The binder covered a surface of an antibiotic biosynthesis monooxygenase formed by two helical stretches and the loop following the second, where charged side chains lay among prolines and other nonpolar residues. The binder was a 122-residue nanobody, numbered here sequentially along its chain. Nothing was assayed, and all structures and effects on binding were computed.

Target sequence: MFIVHVDFDVAPQDRPHALAVLRMEVEDVRALPGCRSFAPYPDPANPSRISIVHEWETTEAFAAYAASEAFARSGEELRPLMTAPPSSRRFDATLIEDRA

Starting nanobody: QVQLQESGGGLVQAGGSLRLSCAASGSISSFLLLGWYRQAPGKEREFVATISRGGRTVYADSVKGRFTISRDNAKNTVYLQMNSLKPEDTAVYYCAVRKYLPGQYYGGPRYWGQGTQVTVSS

In silico complex, binder last:
């Protein structure tokens, strides 16, 4: 399983706009081949921070998303709101347990 | 450079409608983010609605279902149709564009109109 954590900052007054952009993309990204999860979150302790946690079956599936129209659309609208370049941490992970 | 002029504001009773227009005096290229923002007295300016160069629209939760943003590229004009207006919609409404160049992070300067007052009485 390939896991990606993306974190970036926006001005606090722009965070509702940035989250609205991401919310519009959630359905499309989750429908992409190999997407297991795509979840944007505001950081409740940092009013500037948005985190996106997404999970892919393979690195190839993630690479296809990074080349997709959904990624390009989000980037076009989000990049102007970012106060610094986003960070991206990537993990090769094995699911140990999935408790309900 | 892009210069923006809003029109269509005014006084309206709750439940009423207004249509705002924003005329741009320069080319609105495919790299601009177009939007409407508002600022109520004593509050920070907030996002209301945006429309991409491809026509994709995004709305603030507080206005979704009541407001509609649209654009006419031939006329370099952006519209905001505001229906079912509430007293909390009272604000100065600003049209805004941002130049966005491929490969750049960090928003460049946003170009703002002068604003148009919308007052919704109860």
């Amino acid at each position: 399983m390939f896991i990606v954590h993306v974190d970036f900052d926006v001005a606090p007054q722009d965070r509702p706009h940035a989250l609205a952009v991401l919310r519009m993309e959630v359905e499309d990204v989750r429908a992409l081949p190999g997407c297991r999860s795509f979840a944007p979150y505001p950081d409740p302790a940092n009013p500037s921070r948005i985190s996106i946690v997404h999970e892919w079956e393979t690195t190839e599936a993630f690479a296809a998303y990074a080349a997709s129209e959904a990624f390009a659309r989000s980037g076009e609208e989000l990049r102007p709101l970012m106060t610094a370049p986003p960070s991206s941490r990537r993990f090769d992970a094995t699911l140990i347990e999935d408790r309900a | 450079q892009v210069q923006l002029q809003e029109s269509g504001g005014g006084l309206v009773q709750a439940g009423g409608s207004l249509r705002l227009s924003c005329a741009a005096s320069g080319s609105i290229s495919s790299f601009l983010l177009l939007g409407w923002y508002r600022q109520a007295p004593g509050k920070e300016r907030e996002f209301v609605a945006t429309i991409s160069r491809g026509g994709r629209t995004v709305y603030a939760d507080s206005v979704k279902g009541r407001f509609t943003i649209s654009r006419d590229n031939a006329k370099n004009t952006v519209y905001l149709q505001m229906n079912s207006l509430k007293p909390e919609d009272t604000a100065v409404y600003y049209c805004a564009v941002r130049k966005y160049l491929p490969g750049q992070y960090y928003g460049g300067p946003r170009y703002w109109g002068q604003g148009t007052q919308v007052t919704v009485s109860s």

In the starting model, the nanobody's framework and CDR2 covered the target helix carrying H17, A20 and M24, and CDR2 also reached E76 and E77 on the other helix. CDR1 met target E77 and P80, while CDR3 ran along R79 to P86. Each trial altered the best design so far, the incumbent, and was compared with it. All substitutions refer to the nanobody.

Trial 1 combined T50D in CDR2 with R98P in CDR3 and greatly reduced predicted binding. T50 had rested against target H17, and R98 had lain against target P80 and hydrogen-bonded to its backbone. The variant could not be placed reliably. Proline cannot donate that hydrogen bond, and aspartate may have been costly to bury, but the two effects were not separated.

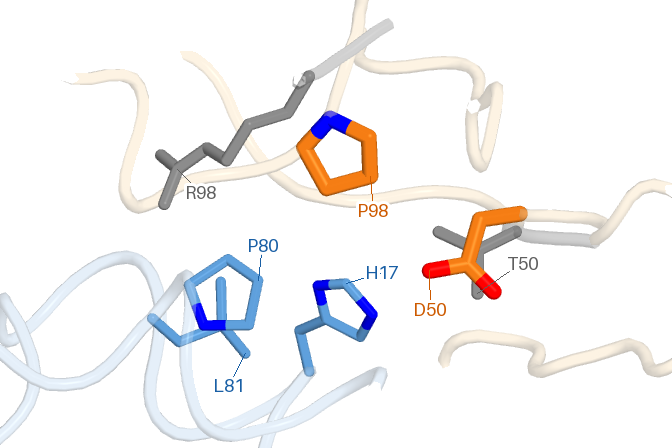
R98P and T50D, laid onto the earlier design's pose near target H17, P80 and L81, with old side chains gray, new ones orange and target residues blue. Each close-up shows one of several predicted models, with close polar atoms joined by dashes; the description keeps to bonds found in a majority of the models.

In trial 2, with R56Q in CDR2 and Y105F in CDR3, predicted binding went down. R56 had formed salt bridges with target E25 and E77, hydrogen-bonded to the V21 backbone and lain against M24 and the like-charged R73. Y105 had covered target R79, M82, P85 and P86. The pair removed a charge and a hydroxyl, but the resulting pose was too uncertain to show whether either mattered.

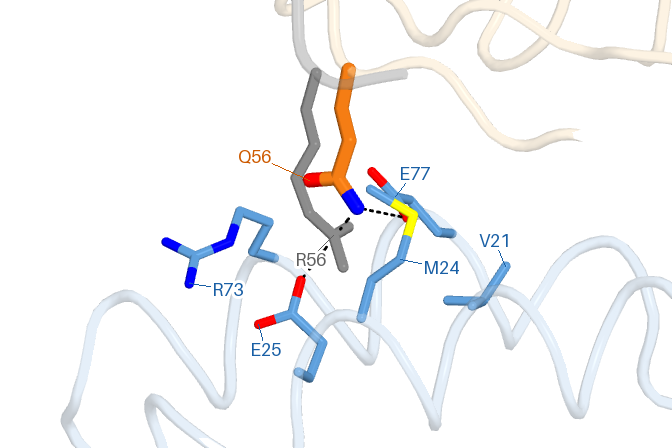
R56Q with target V21, M24, E25, R73 and E77.

Trial 3, R56K alone, was predicted to reduce affinity sharply. Again no dependable pose emerged. Lysine kept the positive charge but lacked arginine's broad, flat guanidinium group, suggesting that charge alone did not reproduce the fit between target E25 and E77.

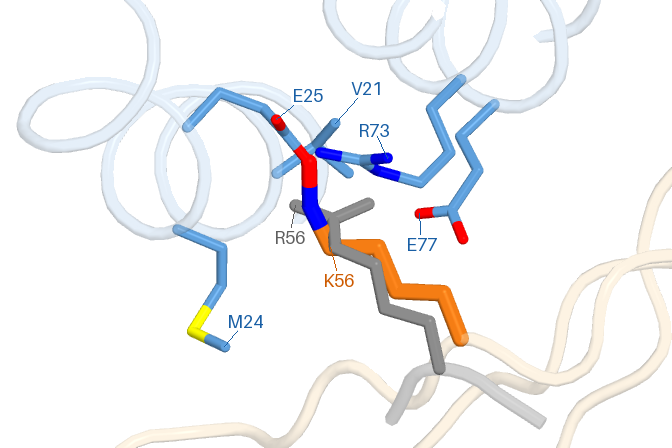
R56K with target V21, M24, E25, R73 and E77.

For trial 4, Y105N and G107S in CDR3, the computed change in binding was a decrease. N105 only grazed target R79, giving up the tyrosine's contacts with the target loop. The backbone hydrogen bond at position 107 moved from target P80 to M82. Either the lost coverage or the altered backbone could have contributed.

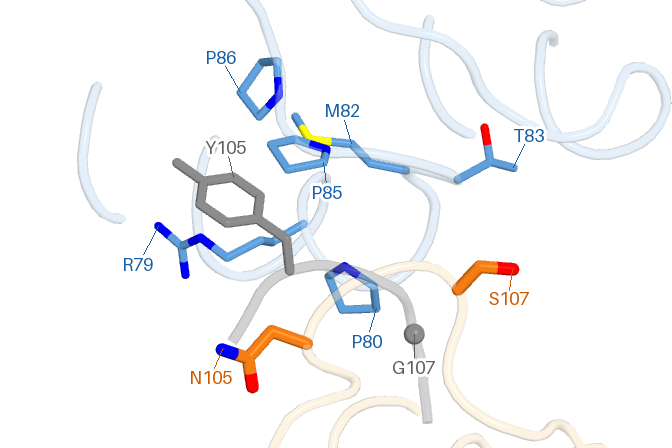
G107S and Y105N with target R79, P80, M82, P85 and P86.

Trial 5, Y105L and P109K in CDR3, gave better predicted binding and became the incumbent. L105 made only marginal contact with target R79, and position 109 had no persistent contact before or after. The neighbors changed, however: Y106 left target T83 to lie against R79 and P86, R98 gained target L81, and G107 lost its backbone bond to P80. CDR3 appeared to have resettled, with Y106 assuming part of the role of Y105. Neither substitution could be credited alone.

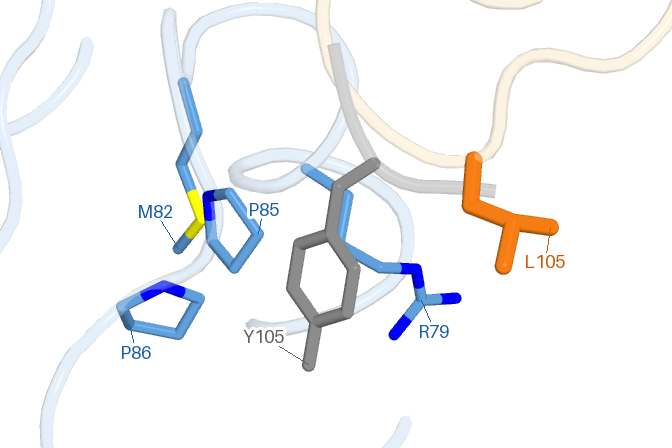
Y105L with target R79, M82, P85 and P86.

Trial 6, L32K in CDR1 with R56V, weakened modelled affinity. K32 still touched target P80, as leucine had. The short V56 reached only target E77, losing M24, R73 and both salt bridges. Nanobody S52 gained a hydrogen bond to E77, but G108 lost its backbone bond to target P80. Reduced coverage at 56 and a charge beside the nonpolar proline ring were both plausible costs.

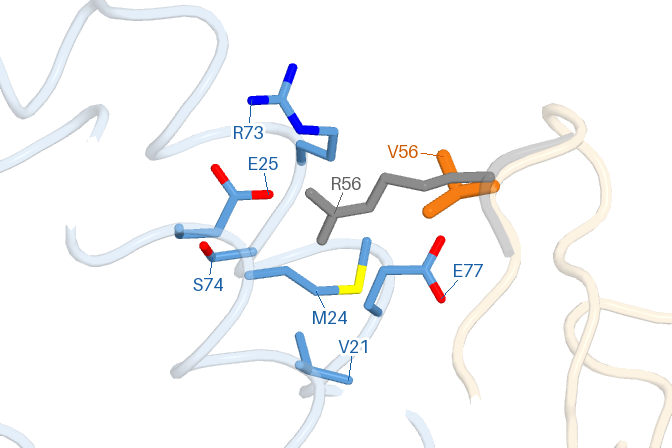
R56V with target V21, M24, E25, R73 and E77.

Trial 7 paired L33Y in CDR1 with G108A in CDR3, improved predicted binding and was carried forward. L33 had touched target E77 and P80. Y33 kept both, extended to H17 and L81, and hydrogen-bonded to the E77 backbone, so that it spanned the two helices. A108 retained glycine's backbone bond to target P80 and added nonpolar contact with it. Nanobody F47 also gained target P16, and S52 a hydrogen bond to E77, although R56 lay less closely against E77. Both substitutions plausibly filled spare space, but their shares were not resolved.

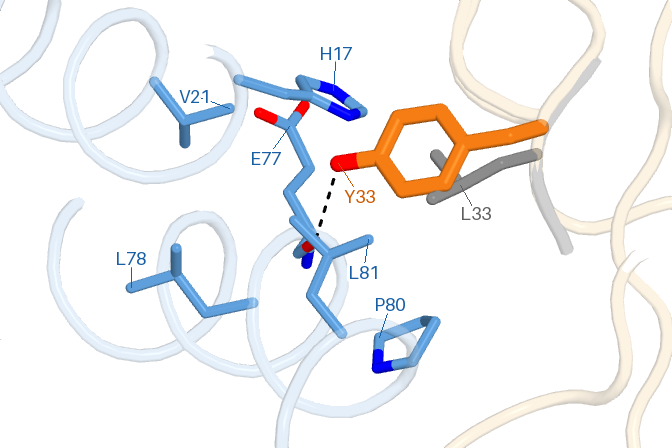
L33Y with target H17, V21, E77, P80 and L81.

In trial 8, with S52G in CDR2 and Y106F in CDR3, predicted binding fell. Glycine removed the serine's hydrogen bond and contact with target E77. F106 stayed against target R79, M82 and P85 but exchanged P86 for A84, and F47 lost target P16. Each substitution removed a hydroxyl, and either could have been responsible.

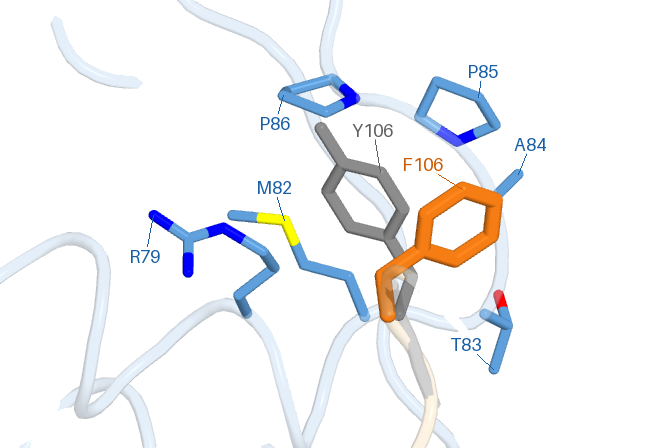
Y106F with target R79, M82, A84, P85 and P86.

Trial 9 applied R56K to the current incumbent and was predicted to reduce affinity. K56 touched target M24 and E77 and kept the E25 salt bridge, but lost the bridge to E77 and the contact with R73. S52 also lay less closely against E77. As in trial 3, lysine appeared to be a poor stand-in for arginine despite its charge.

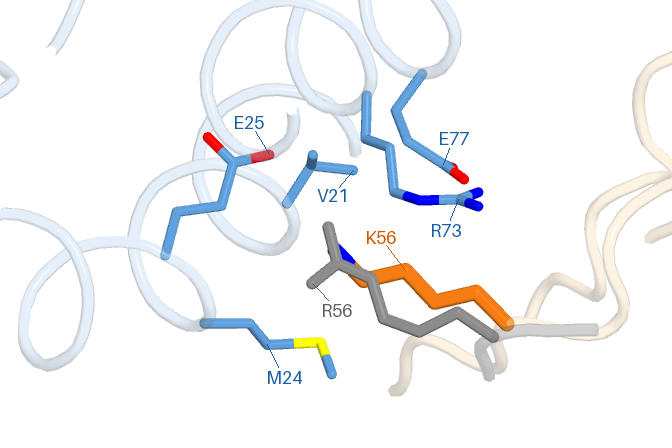
R56K with target V21, M24, E25, R73 and E77.

For trial 10, G107N in CDR3, the computed change in binding was negligible, and the incumbent stood. By this stage G107 formed backbone hydrogen bonds with target R79 and M82. N107 preserved them and added contact with T83, suggesting that this position worked mainly through its backbone.

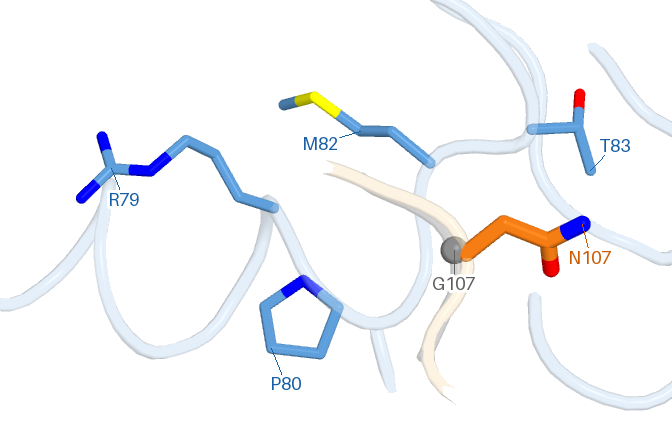
G107N with target R79, P80, M82 and T83.

Trial 11, Y59W in CDR2 with A108Y, gave far worse predicted binding. Y59 had only brushed target A20, whereas W59 made a backbone hydrogen bond to target R23. Y108 kept alanine's interactions with target P80. Elsewhere, S52 lost its hold on target E77, and R56 shifted its contact from R73 toward E77. The larger rings may have strained the fit, although the contacts did not explain so large a decline.

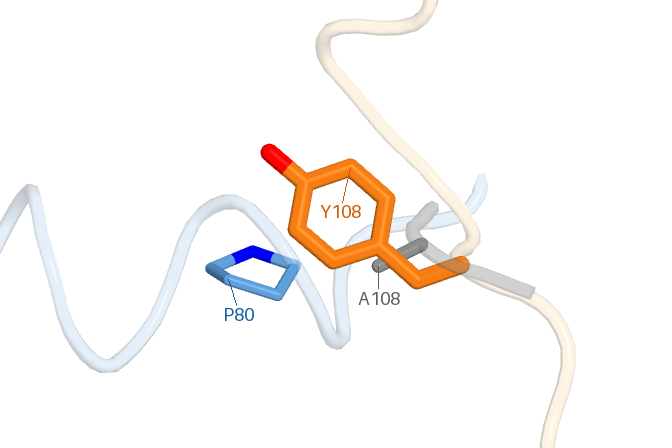
A108Y with target P80.

Trial 12, R56L, left modelled affinity essentially unchanged and was not retained. L56 lay against target M24 and E77 with no salt bridges. Y33 gained a hydrogen bond to E77, while S52 lost close contact with it. A positive charge at 56 was thus dispensable in this background. Nonpolar contact and relief from repulsion by target R73 may have offset the lost bridges, although the contacts did not fully explain why leucine fared better than lysine.

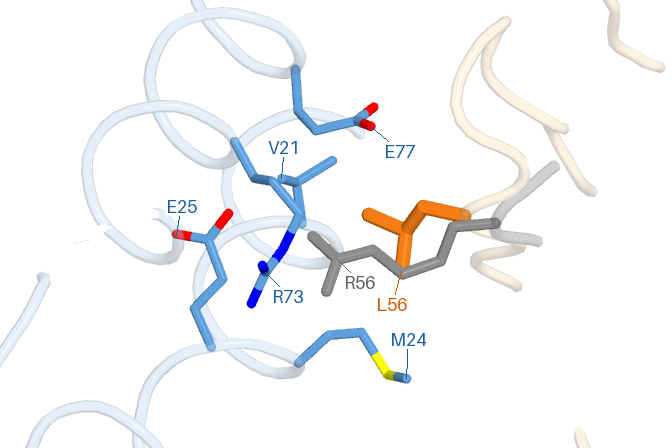
R56L with target V21, M24, E25, R73 and E77.

Trial 13, Y33M in CDR1 with G107W in CDR3, did essentially nothing to predicted binding, and the incumbent remained. M33 kept target H17 and E77 but lost P80, L81 and the hydrogen bond to the E77 backbone. W107 preserved the backbone bonds at its position and spread across target A11, L81, M82 and T83. F47 lost target P16, and S52 its hydrogen bond to E77. Gains at 107 may have balanced these losses, though neither substitution was tested alone.

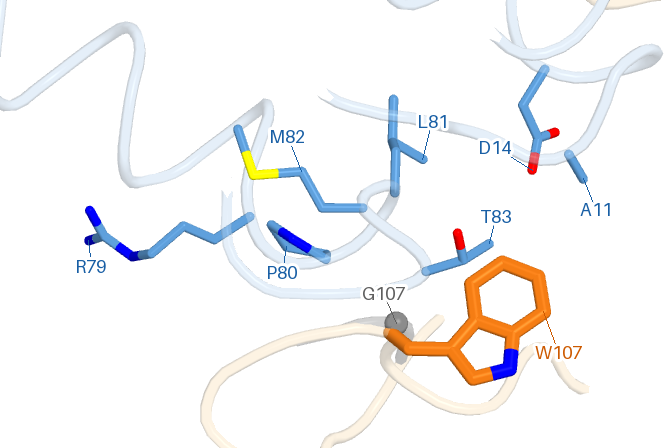
G107W with target A11, R79, L81, M82 and T83.

In trial 14, with Y100L and L105Y in CDR3, predicted binding declined. Y100 had rested on target P80, whereas L100 only skimmed R79. The restored Y105 touched target R79 and formed a backbone hydrogen bond with it, but did not recover its original loop contacts. G107 lost its bond to R79, and S52 its bond to E77. Removing an aromatic ring from P80 and disturbing CDR3 were both possible causes.

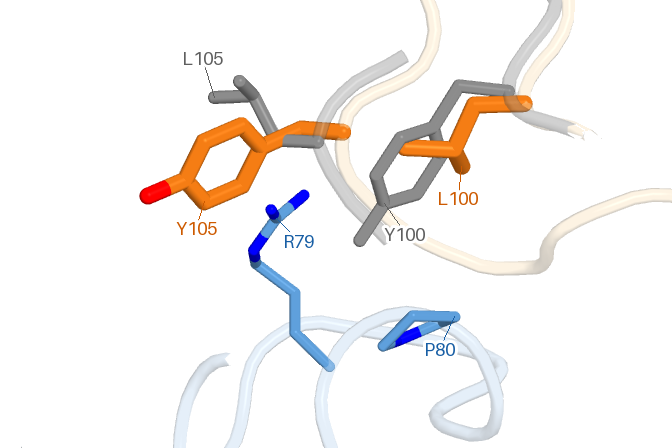
Y100L and L105Y with target R79 and P80.

Trial 15, R98Y in CDR3, was predicted to lower affinity. R98 had formed a salt bridge with target D14, hydrogen-bonded to the P80 backbone and touched L81. Y98 kept only the L81 contact, and S52 lost its hydrogen bond to target E77. The site appeared to need arginine's ability to engage a carboxylate and a backbone carbonyl at once.

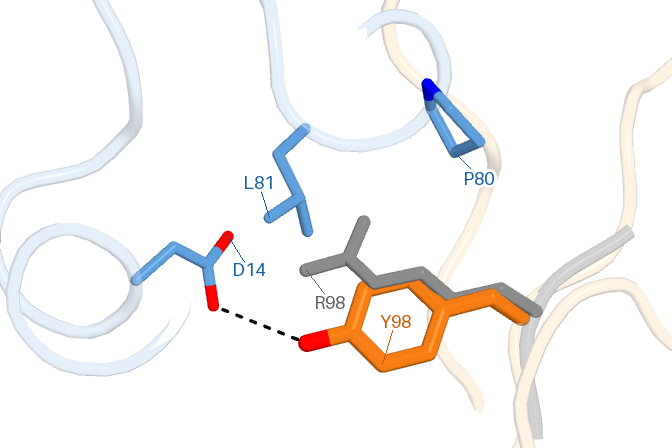
R98Y with target D14, P80 and L81.

For trial 16, L32I in CDR1, the computed change in binding was an increase, and the variant became the incumbent. Both residues lay against target P80, so the contacts did not explain the gain. The beta-branched isoleucine may have fitted the proline more closely or steadied CDR1.

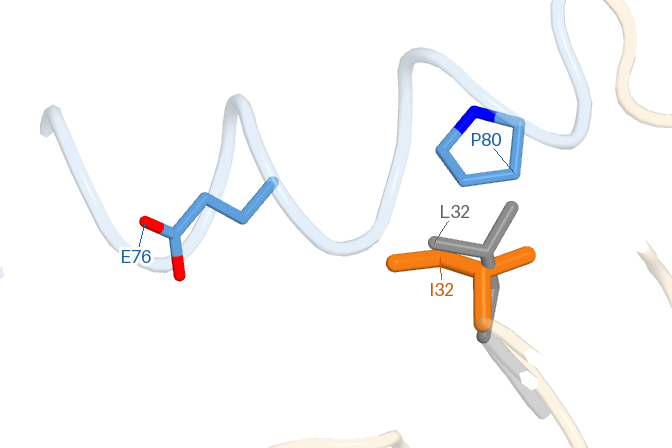
L32I with target E76 and P80.

Trial 17, R98Y with A108S in CDR3, gave far worse predicted binding. Y98 lost the arginine's salt bridge and hydrogen bond and only grazed target D14 and L81. S108 kept alanine's interactions with target P80 and added a hydrogen bond to its backbone. L105 moved against target R79, but Y33 lost L81 and S52 lost close contact with E77. The decline exceeded that for R98Y alone, hinting that serine added a cost, although the incumbent had changed in between.

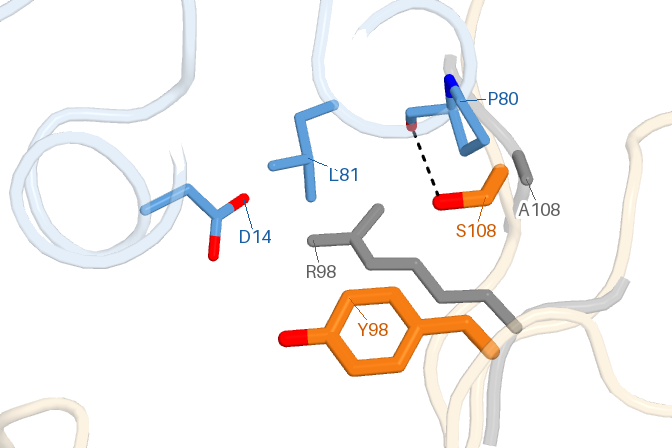
R98Y and A108S with target D14, P80 and L81.

The best design overall came from trial 16 and carried L32I, L33Y, Y105L, G108A and P109K. Its predicted binding was far better than that of the starting nanobody, and its interface was modelled with confidence.

Final nanobody: QVQLQESGGGLVQAGGSLRLSCAASGSISSFIYLGWYRQAPGKEREFVATISRGGRTVYADSVKGRFTISRDNAKNTVYLQMNSLKPEDTAVYYCAVRKYLPGQLYGAKRYWGQGTQVTVSS

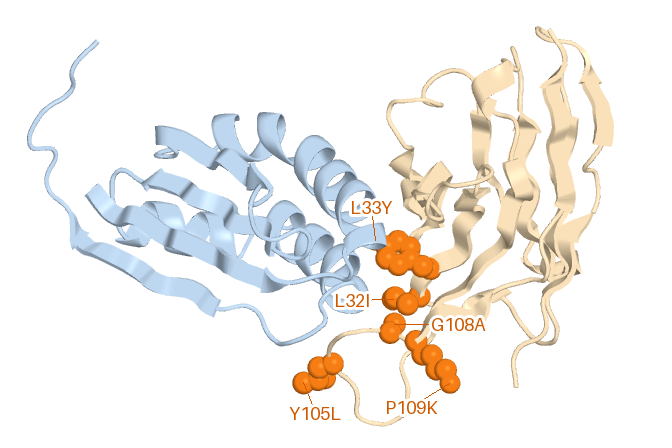
The final complex, with the target pale blue, the nanobody pale orange and side chains that differ from the start as orange spheres.

Taken together, the predictions favored close, largely nonpolar coverage of target P80 and L81, supported by specific polar contacts. On the nanobody, this meant isoleucine at 32, a tyrosine at 33 spanning both helices, an aromatic ring at 100 and a small alanine at 108, although only I32 was assessed singly. Arginine was favored at 98, joining target D14 to the P80 backbone. Y106 covered the target loop, and position 107 supplied backbone hydrogen bonds while tolerating a larger side chain. L105 and K109 were favored as a pair despite little direct contact. Position 56 accepted arginine or leucine against target M24, with S52 nearby at E77. F47, T50 and V58 covered the first helix, and D61 and R110 paired with target R23 and D14.

The predictions argued against lysine at 56 and tyrosine at 98. Less certainly, because these came only in pairs, they disfavored proline at 98, aspartate at 50, glycine at 52, glutamine or valine at 56, lysine at 32, leucine at 100, and tyrosine or serine at 108. Added contacts or a conserved charge did not by themselves ensure better predicted binding.